The target was a DUF721 domain-containing protein.

Target sequence: MPIAKALAQHEGLARLGALLQASNRRMAVVQPALPGALVRFVKPGPVDEEGWTLLAANAAVAAKLRHLQPRLEDMLMEAGLVPSKVRVKVQSQGG

Starting antibody Fv, with each chain numbered sequentially: VH: QITLKESGPTLVKPTQTLTLTCTVSGFSLSKAVIHWIRQPPGKALEWLGVIGPRGKTGYNAAFMSRLTITKDNSKNQVVLTMNNMDPVDTATYYCARSVYYSPTIDYWGQGTLVTVSS VL: DIQMTQSPSSLSASVGDRVTITCKASQDIKKYLAWYQQKPGKAPKLLIYDASTRFTGVPDRFSGSGYGTDFTFTISSLQPEDIATYFCQQHYGLPFTFGQGTKLEIK

The two are predicted to dock like this:
Amino acid sequence: MPIAKALAQHEGLARLGALLQASNRRMAVVQPALPGALVRFVKPGPVDEEGWTLLAANAAVAAKLRHLQPRLEDMLMEAGLVPSKVRVKVQSQGG
Amino acid sequence: QITLKESGPTLVKPTQTLTLTCTVSGFSLSKAVIHWIRQPPGKALEWLGVIGPRGKTGYNAAFMSRLTITKDNSKNQVVLTMNNMDPVDTATYYCARSVYYSPTIDYWGQGTLVTVSS
Amino acid sequence: DIQMTQSPSSLSASVGDRVTITCKASQDIKKYLAWYQQKPGKAPKLLIYDASTRFTGVPDRFSGSGYGTDFTFTISSLQPEDIATYFCQQHYGLPFTFGQGTKLEIK
């Protein structure tokens, strides 16, 4: 009972670490396709069962990323990172 | 508990089409990534292809002209179809899964031996 | 395709021994290498991924190391239940490719 809860919490932290690594790996794979000036305005976001989110600092960066989306998705598939869908979101005030 | 099980014929004649079914349980196929891998006797494992949660596929170029992977989420089934079988295709065939946050294959089926001979 | 060369192809050791198996990639795969255990007639089981990360529930006597092209898998103290074939797999890119395996036996 208490031991089972402690093990479940430990597994939750391990899964959170795996999700972070999955996002960072995707970022490392796609970063060579990003123009150098753009890289500092893009952050890796969450991975879920449908895909991966790239966070853009503003709408202008997001528009440039959206033009790159097909290329980025191909790079992820070639790296064996499935699902390979890329979503672009502006990191706006939400909290 | 997570399980995958391969089923289908164990003997196929040259030129025939192989159809294998992978039946899964303990997880949602609509959220899973399923791979097909084979092992010829005495040789290394060979990755054949993958189908993603939304049905997008990727194939090993060496096999892609004769290989189709499909799935039916409502039946918890993934199907491998391989045309024009040859004796060199004799192998144990596995289905296996990975999760969306790891490209690593975490659970394998037990495998089914398929022999291709006259 | 990335070729994985595994050595030795077989080895025999005593209970309590330290066992080492190596895997060499034909190109840089960074840390993206996994190790599996397969017992006769059974499904393969994931032990190690990302070169050194143990999968859930894997005993700490199993470890891995390496980066780039040269990778090592170690059993620190061999147990009777560790009789199996062990193989590496690169998960750096498609197609995924595998070492030919190492058959481990107890003396």

All structures and binding effects described here were predicted by computation, and none was measured in an experiment.

## Variant 1: heavy 103 and light 32

Heavy Pro103→Leu in CDR-H3 was paired with light Tyr32→Gln in CDR-L1. The proline had grazed target Arg25, a helix residue against which the tyrosine packed. The pair was predicted to impair binding. Leu103 reached target Leu81 and Gln32 stayed against Arg25, but light Leu94 lost its backbone hydrogen bond with target Glu78, and the heavy chain's salt bridges rearranged. The Fv may have shifted, though neither mutation could be blamed alone.

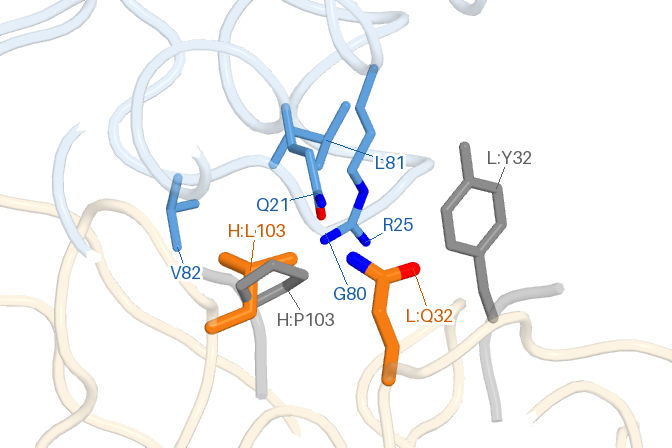
Heavy Pro103→Leu and light Tyr32→Gln near target Arg25 and Leu81, with old side chains gray, new ones orange and target residues blue. Only one of the repeated predictions is pictured each time, with dashes for its possible hydrogen bonds; only those that persist from model to model count as bonds in the text.

## Variant 2: heavy 100

Heavy Tyr100→Asn replaced a CDR-H3 residue that lay against target Leu19, Val47, Asp48, Glu49 and Pro83, hydrogen-bonded to Arg15 and made a backbone hydrogen bond with Arg26. The result was a large predicted loss. Asn100 only brushed target Val82, and neighbouring heavy Tyr101 came away from Arg15. A short amide probably could not fill the space that the ring had occupied between the target's helix and loops.

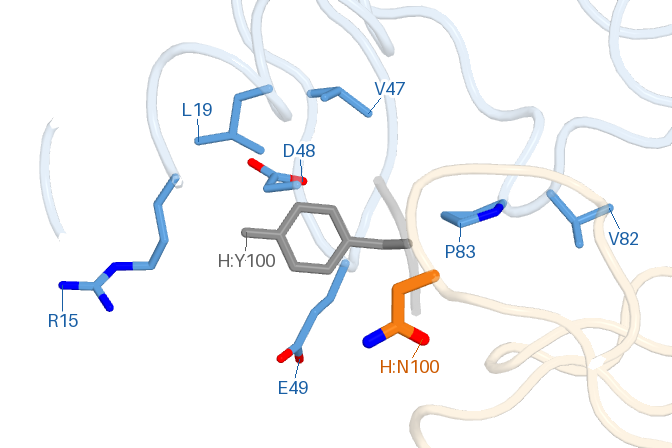
Heavy Tyr100→Asn among target Arg15, Leu19, Val47, Glu49 and Pro83.

## Variant 3: heavy 33

Heavy Val33→Trp enlarged a CDR-H1 residue that rested on target Val82. The modelled interface deteriorated sharply, and the antibody could no longer be placed reliably. The valines had formed a compact hydrophobic contact, which probably left no room for an indole ring.

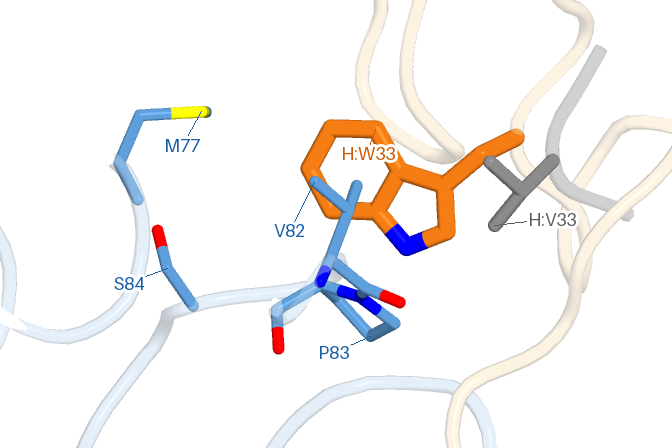
Heavy Val33→Trp overlaid on the earlier design's pose, beside target Met77, Val82 and Pro83.

## Variant 4: light 92 and 93

Light Tyr92→Leu and Gly93→Thr altered adjacent CDR-L3 residues. The tyrosine had lightly touched target Arg25 and Ala79, and the glycine Glu78 and Ala79. Together the mutations were predicted to be deleterious. The new residues made the same faint contacts, so these did not explain the result. A branched threonine may have suited the loop's backbone poorly, but its effect was not isolated.

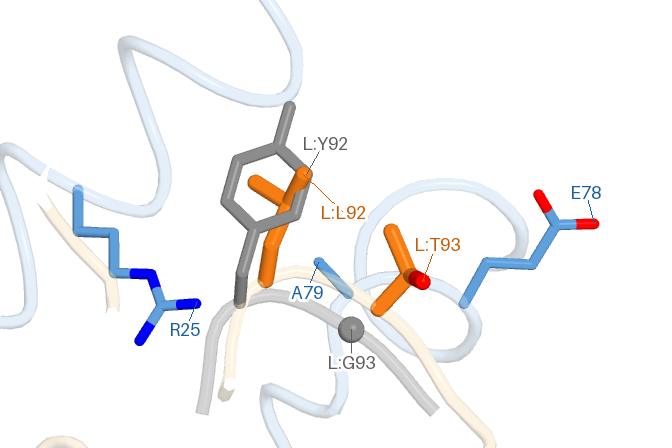
Light Tyr92→Leu and Gly93→Thr near target Arg25, Glu78 and Ala79.

## Variant 5: heavy 31 and 101

Heavy Lys31→Arg in CDR-H1 came with heavy Tyr101→Val in CDR-H3. The lysine had lain against target Glu49, and the tyrosine against Arg15 and Leu19. The combination was predicted to be neutral and was not kept. Arg31 formed a salt bridge with Glu49, Val101 touched target Ala18 instead, and heavy Lys56 paired with target Asp74. The added charge pairs may have offset both the missing ring and a close approach of heavy Arg54 to the like-charged target Lys85.

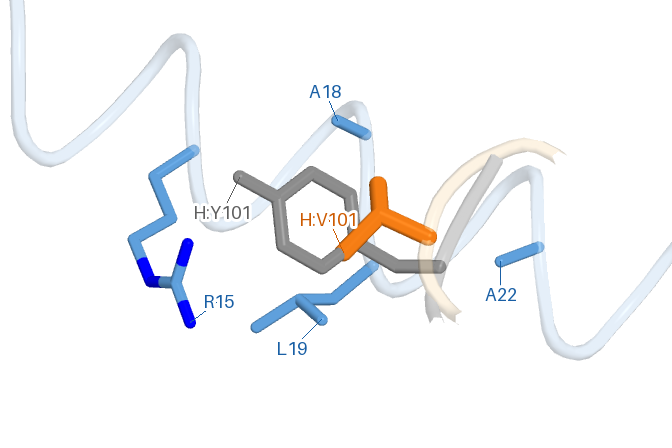
Heavy Tyr101→Val facing target Arg15, Ala18, Leu19 and Ala22.

## Variant 6: light 93

Light Gly93→Ser added a small polar side chain where the glycine skirted target Glu78 and Ala79. Predicted binding was essentially unchanged, and the glycine stayed. Serine touched the same residues just as faintly, while heavy Arg54 drew near target Lys85. The hydroxyl apparently had room but no useful partner.

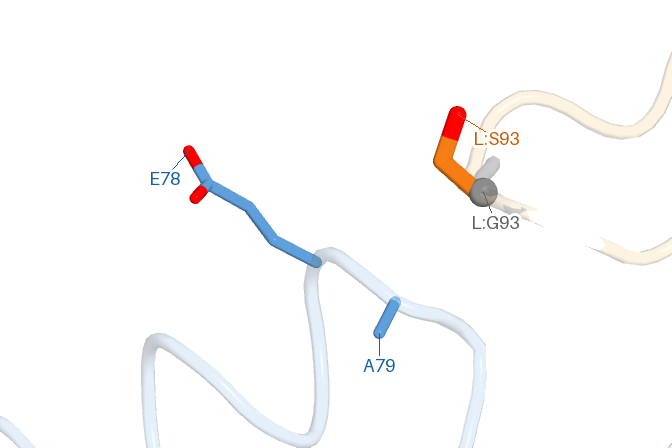
Light Gly93→Ser beside target Glu78 and Ala79.

## Variant 7: heavy 100 and 101

Heavy Tyr100→Asn and Tyr101→Ile replaced the rings that together covered target Arg15, Leu19, Pro83 and the loop from Val47 to Glu49. This was predicted to impair binding severely. No dependable pose emerged, so new contacts could not be assigned. Asn100 had already caused a large predicted loss alone and may have been enough to do so here.

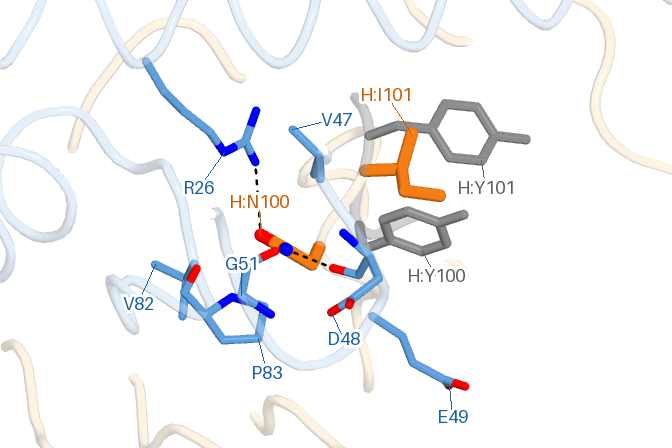
Heavy Tyr100→Asn and Tyr101→Ile with target Arg26, Val47, Glu49 and Val82.

## Variant 8: heavy 102 and light 32

Heavy Ser102→Asp in CDR-H3 was combined with light Tyr32→Asn. The serine had no lasting target contact, whereas the tyrosine leaned on target Arg25. The pair was predicted to improve binding and replaced the start as the best design so far.

Neither new residue held a steady contact. Heavy Arg54 gained packing against target Glu49, and light His91 lost its backbone hydrogen bond to Arg25, which left the gain largely unexplained. Aspartate may have complemented the arginine-rich target helix from a distance, but it was never tested alone.

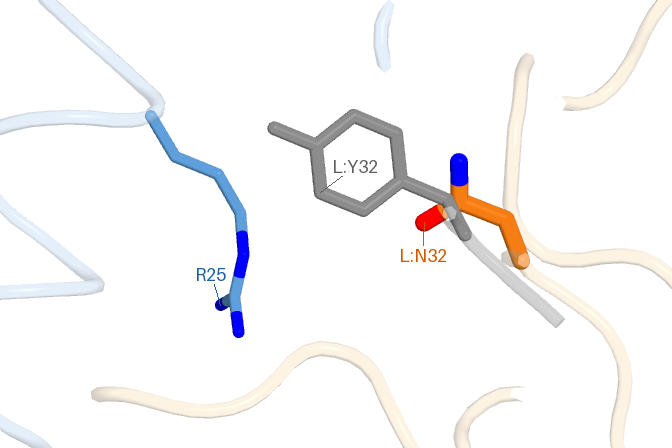
Light Tyr32→Asn next to target Arg25.

## Variant 9: heavy 33 and light 91

Heavy Val33→Met changed the residue against target Val82, and light His91→Met changed a CDR-L3 residue that now only grazed target Ala79. A large predicted loss followed, with no reliable placement of the Fv. As with tryptophan, crowding at heavy 33 was a plausible cause, although the light mutation could have contributed.

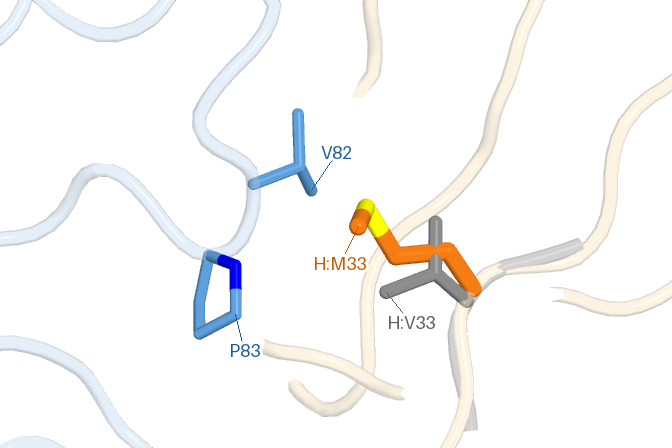
Heavy Val33→Met overlaid on the earlier design's pose, beside target Val82 and Pro83.

## Variant 10: heavy 101

Heavy Tyr101→Ile replaced a ring lying across target Arg15, Ala18 and Leu19. It was predicted to be strongly deleterious. Isoleucine kept Ala18 and Leu19 but lost Arg15, and heavy Pro53 and Arg54 came away from target Glu49. Gaining a salt bridge from light Asp50 to target Arg25 and a backbone hydrogen bond from heavy Tyr100 to target Arg26 did not compensate. A flat ring probably fitted this helix better than a branched side chain. Valine had been tolerated, but only alongside heavy Arg31, which may have masked a cost.

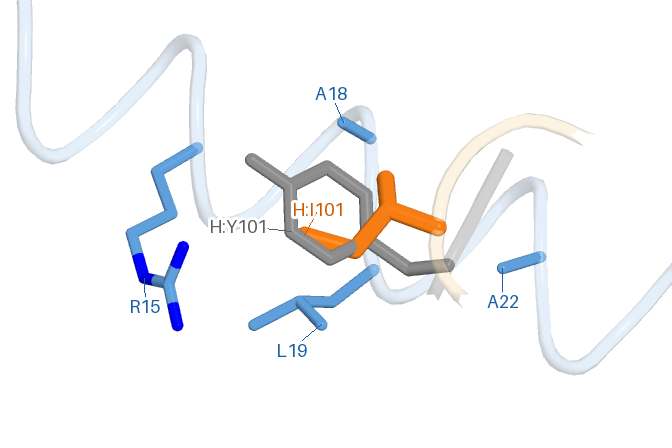
Heavy Tyr101→Ile facing target Arg15, Ala18, Leu19 and Ala22.

## Variant 11: heavy 54 and light 91

Heavy Arg54→Gly in CDR-H2 accompanied light His91→Asp. The arginine had rested on target Glu49 and Glu50, and the histidine had brushed Ala79. There was no clear predicted gain or loss, and neither mutation was retained. Gly54 scarcely reached Glu49, but Asp91 made a backbone hydrogen bond to target Arg25, which also bonded to light Asn32. Better engagement of Arg25 may have balanced weaker contact with the acidic loop.

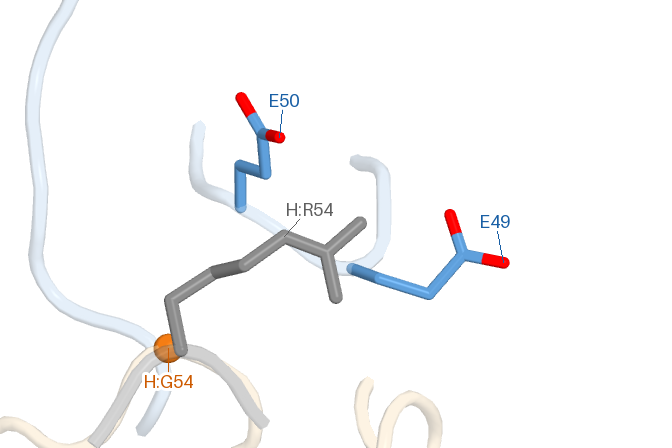
Heavy Arg54→Gly near target Glu49 and Glu50.

## Variant 12: light 92

Light Tyr92→His put a smaller ring at a position in marginal contact with target Ala79. The modelled interface improved, and this became the best design so far. His92 itself only skimmed target Glu78 and Ala79, while light Asp50 in CDR-L2 gained a salt bridge with target Arg25. The benefit belonged to this single mutation but was probably indirect, perhaps through a small change in how the light chain sat.

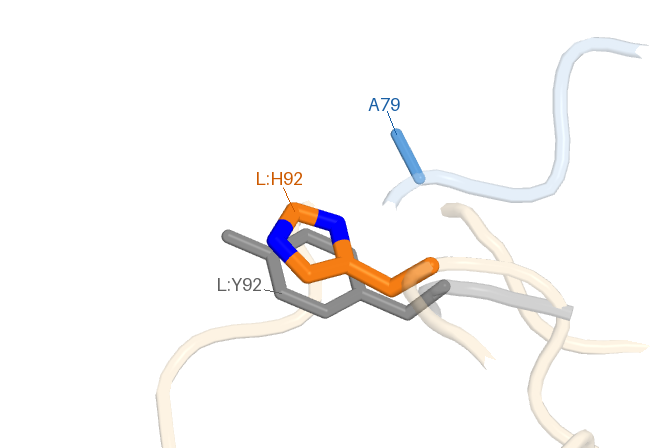
Light Tyr92→His beside target Ala79.

## Variant 13: heavy 30

Heavy Ser30→Arg introduced a positive charge in CDR-H1, where serine had just reached target Glu49. It was predicted to be neutral and was not carried forward. Arginine touched Glu49 no more firmly and formed no salt bridge, suggesting that being near the acidic loop was not enough without suitable geometry.

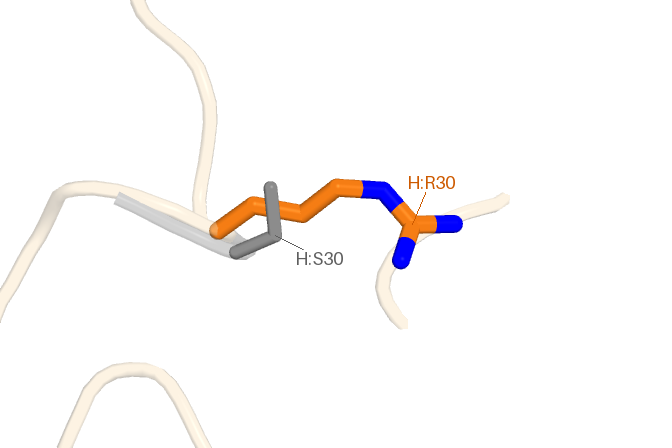
Heavy Ser30→Arg, with no target residue close enough to be drawn.

## Variant 14: light 93

Light Gly93→Ser was tried again, now next to light His92, with the glycine still at the fringe of target Glu78 and Ala79. The modelled interface neither improved nor deteriorated, so the glycine remained. Serine kept the same slight contacts, and heavy Pro103 settled against target Arg25. In both backgrounds, this position seemed to accept serine without profiting from it.

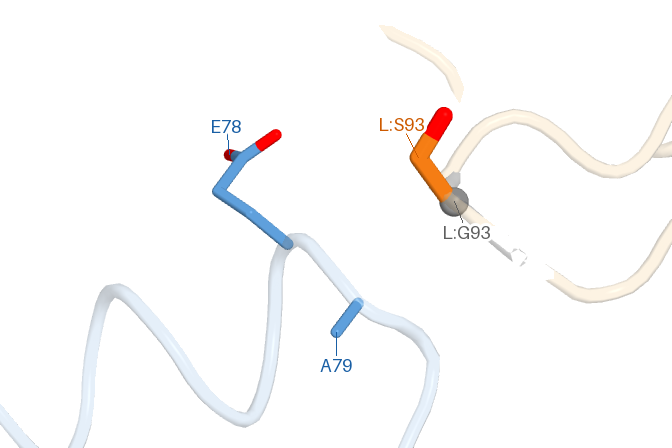
Light Gly93→Ser near target Glu78 and Ala79.

## Variant 15: heavy 101 and light 50

Heavy Tyr101→Ser was paired with light Asp50→Glu. The tyrosine had covered target Arg15, Ala18 and Leu19, and the aspartate had formed the salt bridge with Arg25. The predicted loss was large, and the binding pose became uncertain. Serine was probably too small to cover the helix, though the longer glutamate might also have disturbed the charge pair.

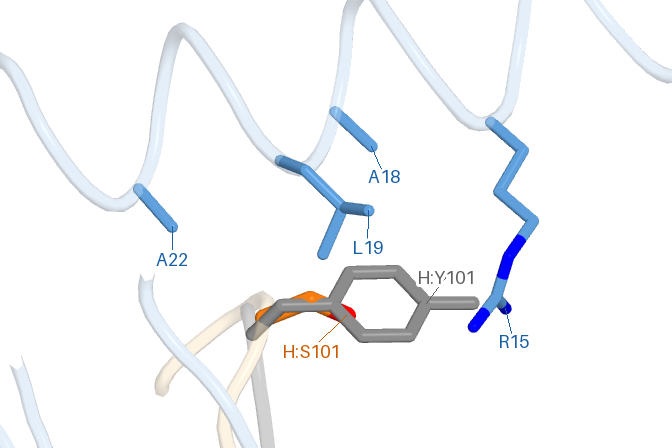
Heavy Tyr101→Ser with target Arg15, Ala18, Leu19 and Ala22.

## Variant 16: heavy 54 and light 32

Heavy Arg54→Lys came with light Asn32→Tyr, a return to the starting residue. The arginine had lain along target Glu49 and Glu50, while the asparagine had no persistent contact. The pair was predicted to be beneficial and became the best design so far.

Lys54 stayed against Glu50, and Tyr32 again packed against target Arg25. Light His91 regained its backbone hydrogen bond to Arg25 and bonded to it further, while light Asp50 lost its salt bridge. Aromatic rings pair well with arginine, so this arrangement may have held Arg25 better, but the lysine's share could not be separated.

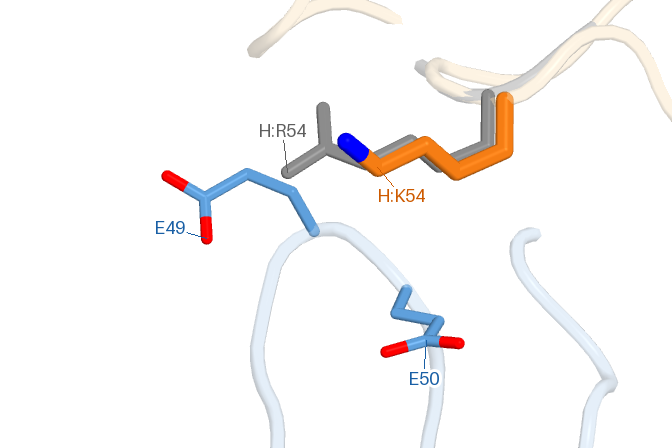
Heavy Arg54→Lys beside target Glu49 and Glu50.

## Variant 17: heavy 101 and light 32

Heavy Tyr101→Glu replaced the ring on target Arg15, Ala18 and Leu19, and light Tyr32→Gln replaced the one on target Arg25. The modelled interface deteriorated greatly. Glu101 made a salt bridge with Arg15, touched Leu19 and formed a backbone hydrogen bond to Arg25. However, Gln32 had no stable contact, and light His91 lost its hydrogen bonds to Arg25. The new polar contacts apparently could not make up for the combined losses.

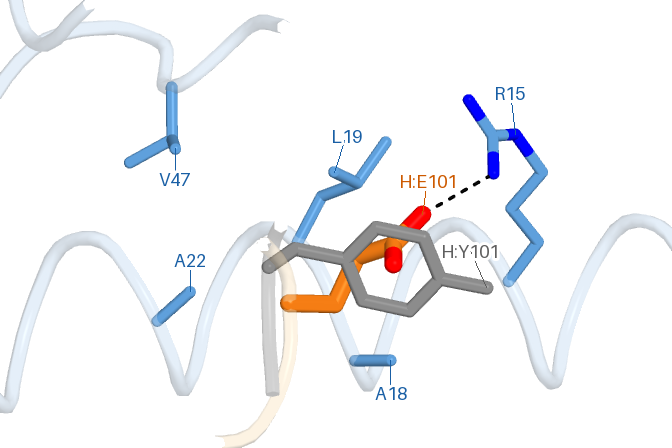
Heavy Tyr101→Glu among target Arg15, Ala18, Leu19 and Val47.

## Variant 18: light 53 and 91

Light Thr53→Asn changed a CDR-L2 residue without steady target contact, and light His91→Asp changed one hydrogen-bonded to target Arg25. Predicted binding stayed about level, and the pair was not kept. Asn53 remained unengaged, Asp91 retained only the backbone hydrogen bond, and heavy Pro103 moved against Arg25. The histidine side chain seemed replaceable here, perhaps because the backbone contact survived.

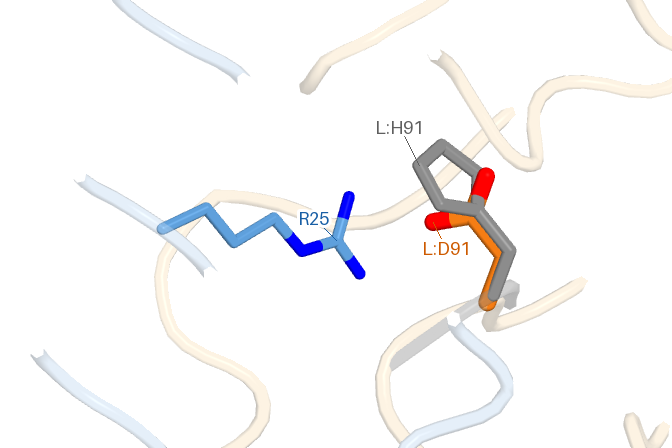
Light His91→Asp next to target Arg25.

## The resulting design

The best design overall was variant 16: VH: QITLKESGPTLVKPTQTLTLTCTVSGFSLSKAVIHWIRQPPGKALEWLGVIGPKGKTGYNAAFMSRLTITKDNSKNQVVLTMNNMDPVDTATYYCARSVYYDPTIDYWGQGTLVTVSS VL: DIQMTQSPSSLSASVGDRVTITCKASQDIKKYLAWYQQKPGKAPKLLIYDASTRFTGVPDRFSGSGYGTDFTFTISSLQPEDIATYFCQQHHGLPFTFGQGTKLEIK

It differed from the start by heavy Arg54→Lys, heavy Ser102→Asp and light Tyr92→His, since light 32 had returned to tyrosine. It showed a large predicted gain over the start, with a confidently modelled interface.

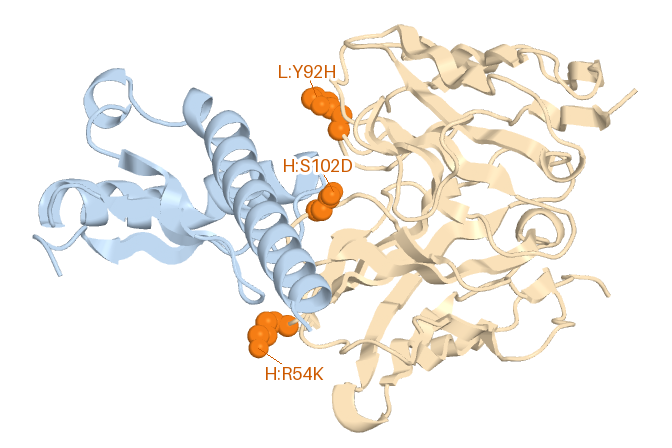
The final complex, with the target pale blue, the antibody pale orange and side chains that differ from the start shown as orange spheres.

## What the predictions favored

The predictions favored tyrosines at heavy 100 and 101, the first spanning target Leu19 and the loop from Val47 to Glu49, the second covering Arg15, Ala18 and Leu19. Along target Met77 to Pro83 they favored nonpolar packing: a compact valine at heavy 33 against Val82, supported by heavy Pro53 and Pro103 and light Leu94 and Phe96. Of those supporting residues, only Pro103 was ever varied.

The acidic loop was met by lysines, with heavy Lys31 salt-bridged to target Glu49 and heavy Lys54 against Glu50, although glycine at heavy 54 was tolerated in one pairing. Target Arg25 was held by the ring of light Tyr32 and hydrogen bonds from light 91, while light Lys31 bonded to target Gln21. Histidine was favored at light 92 despite little direct contact, and heavy Asp102 was carried along without being tested alone.

The predictions argued against shrinking heavy Tyr100 to asparagine, enlarging heavy Val33 or giving up the ring at heavy 101, where only valine paired with heavy Arg31 broke even. Glutamine at light 32 appeared only in deleterious pairs. An added salt bridge was no assurance of a predicted gain, especially when aromatic packing was lost at the same time.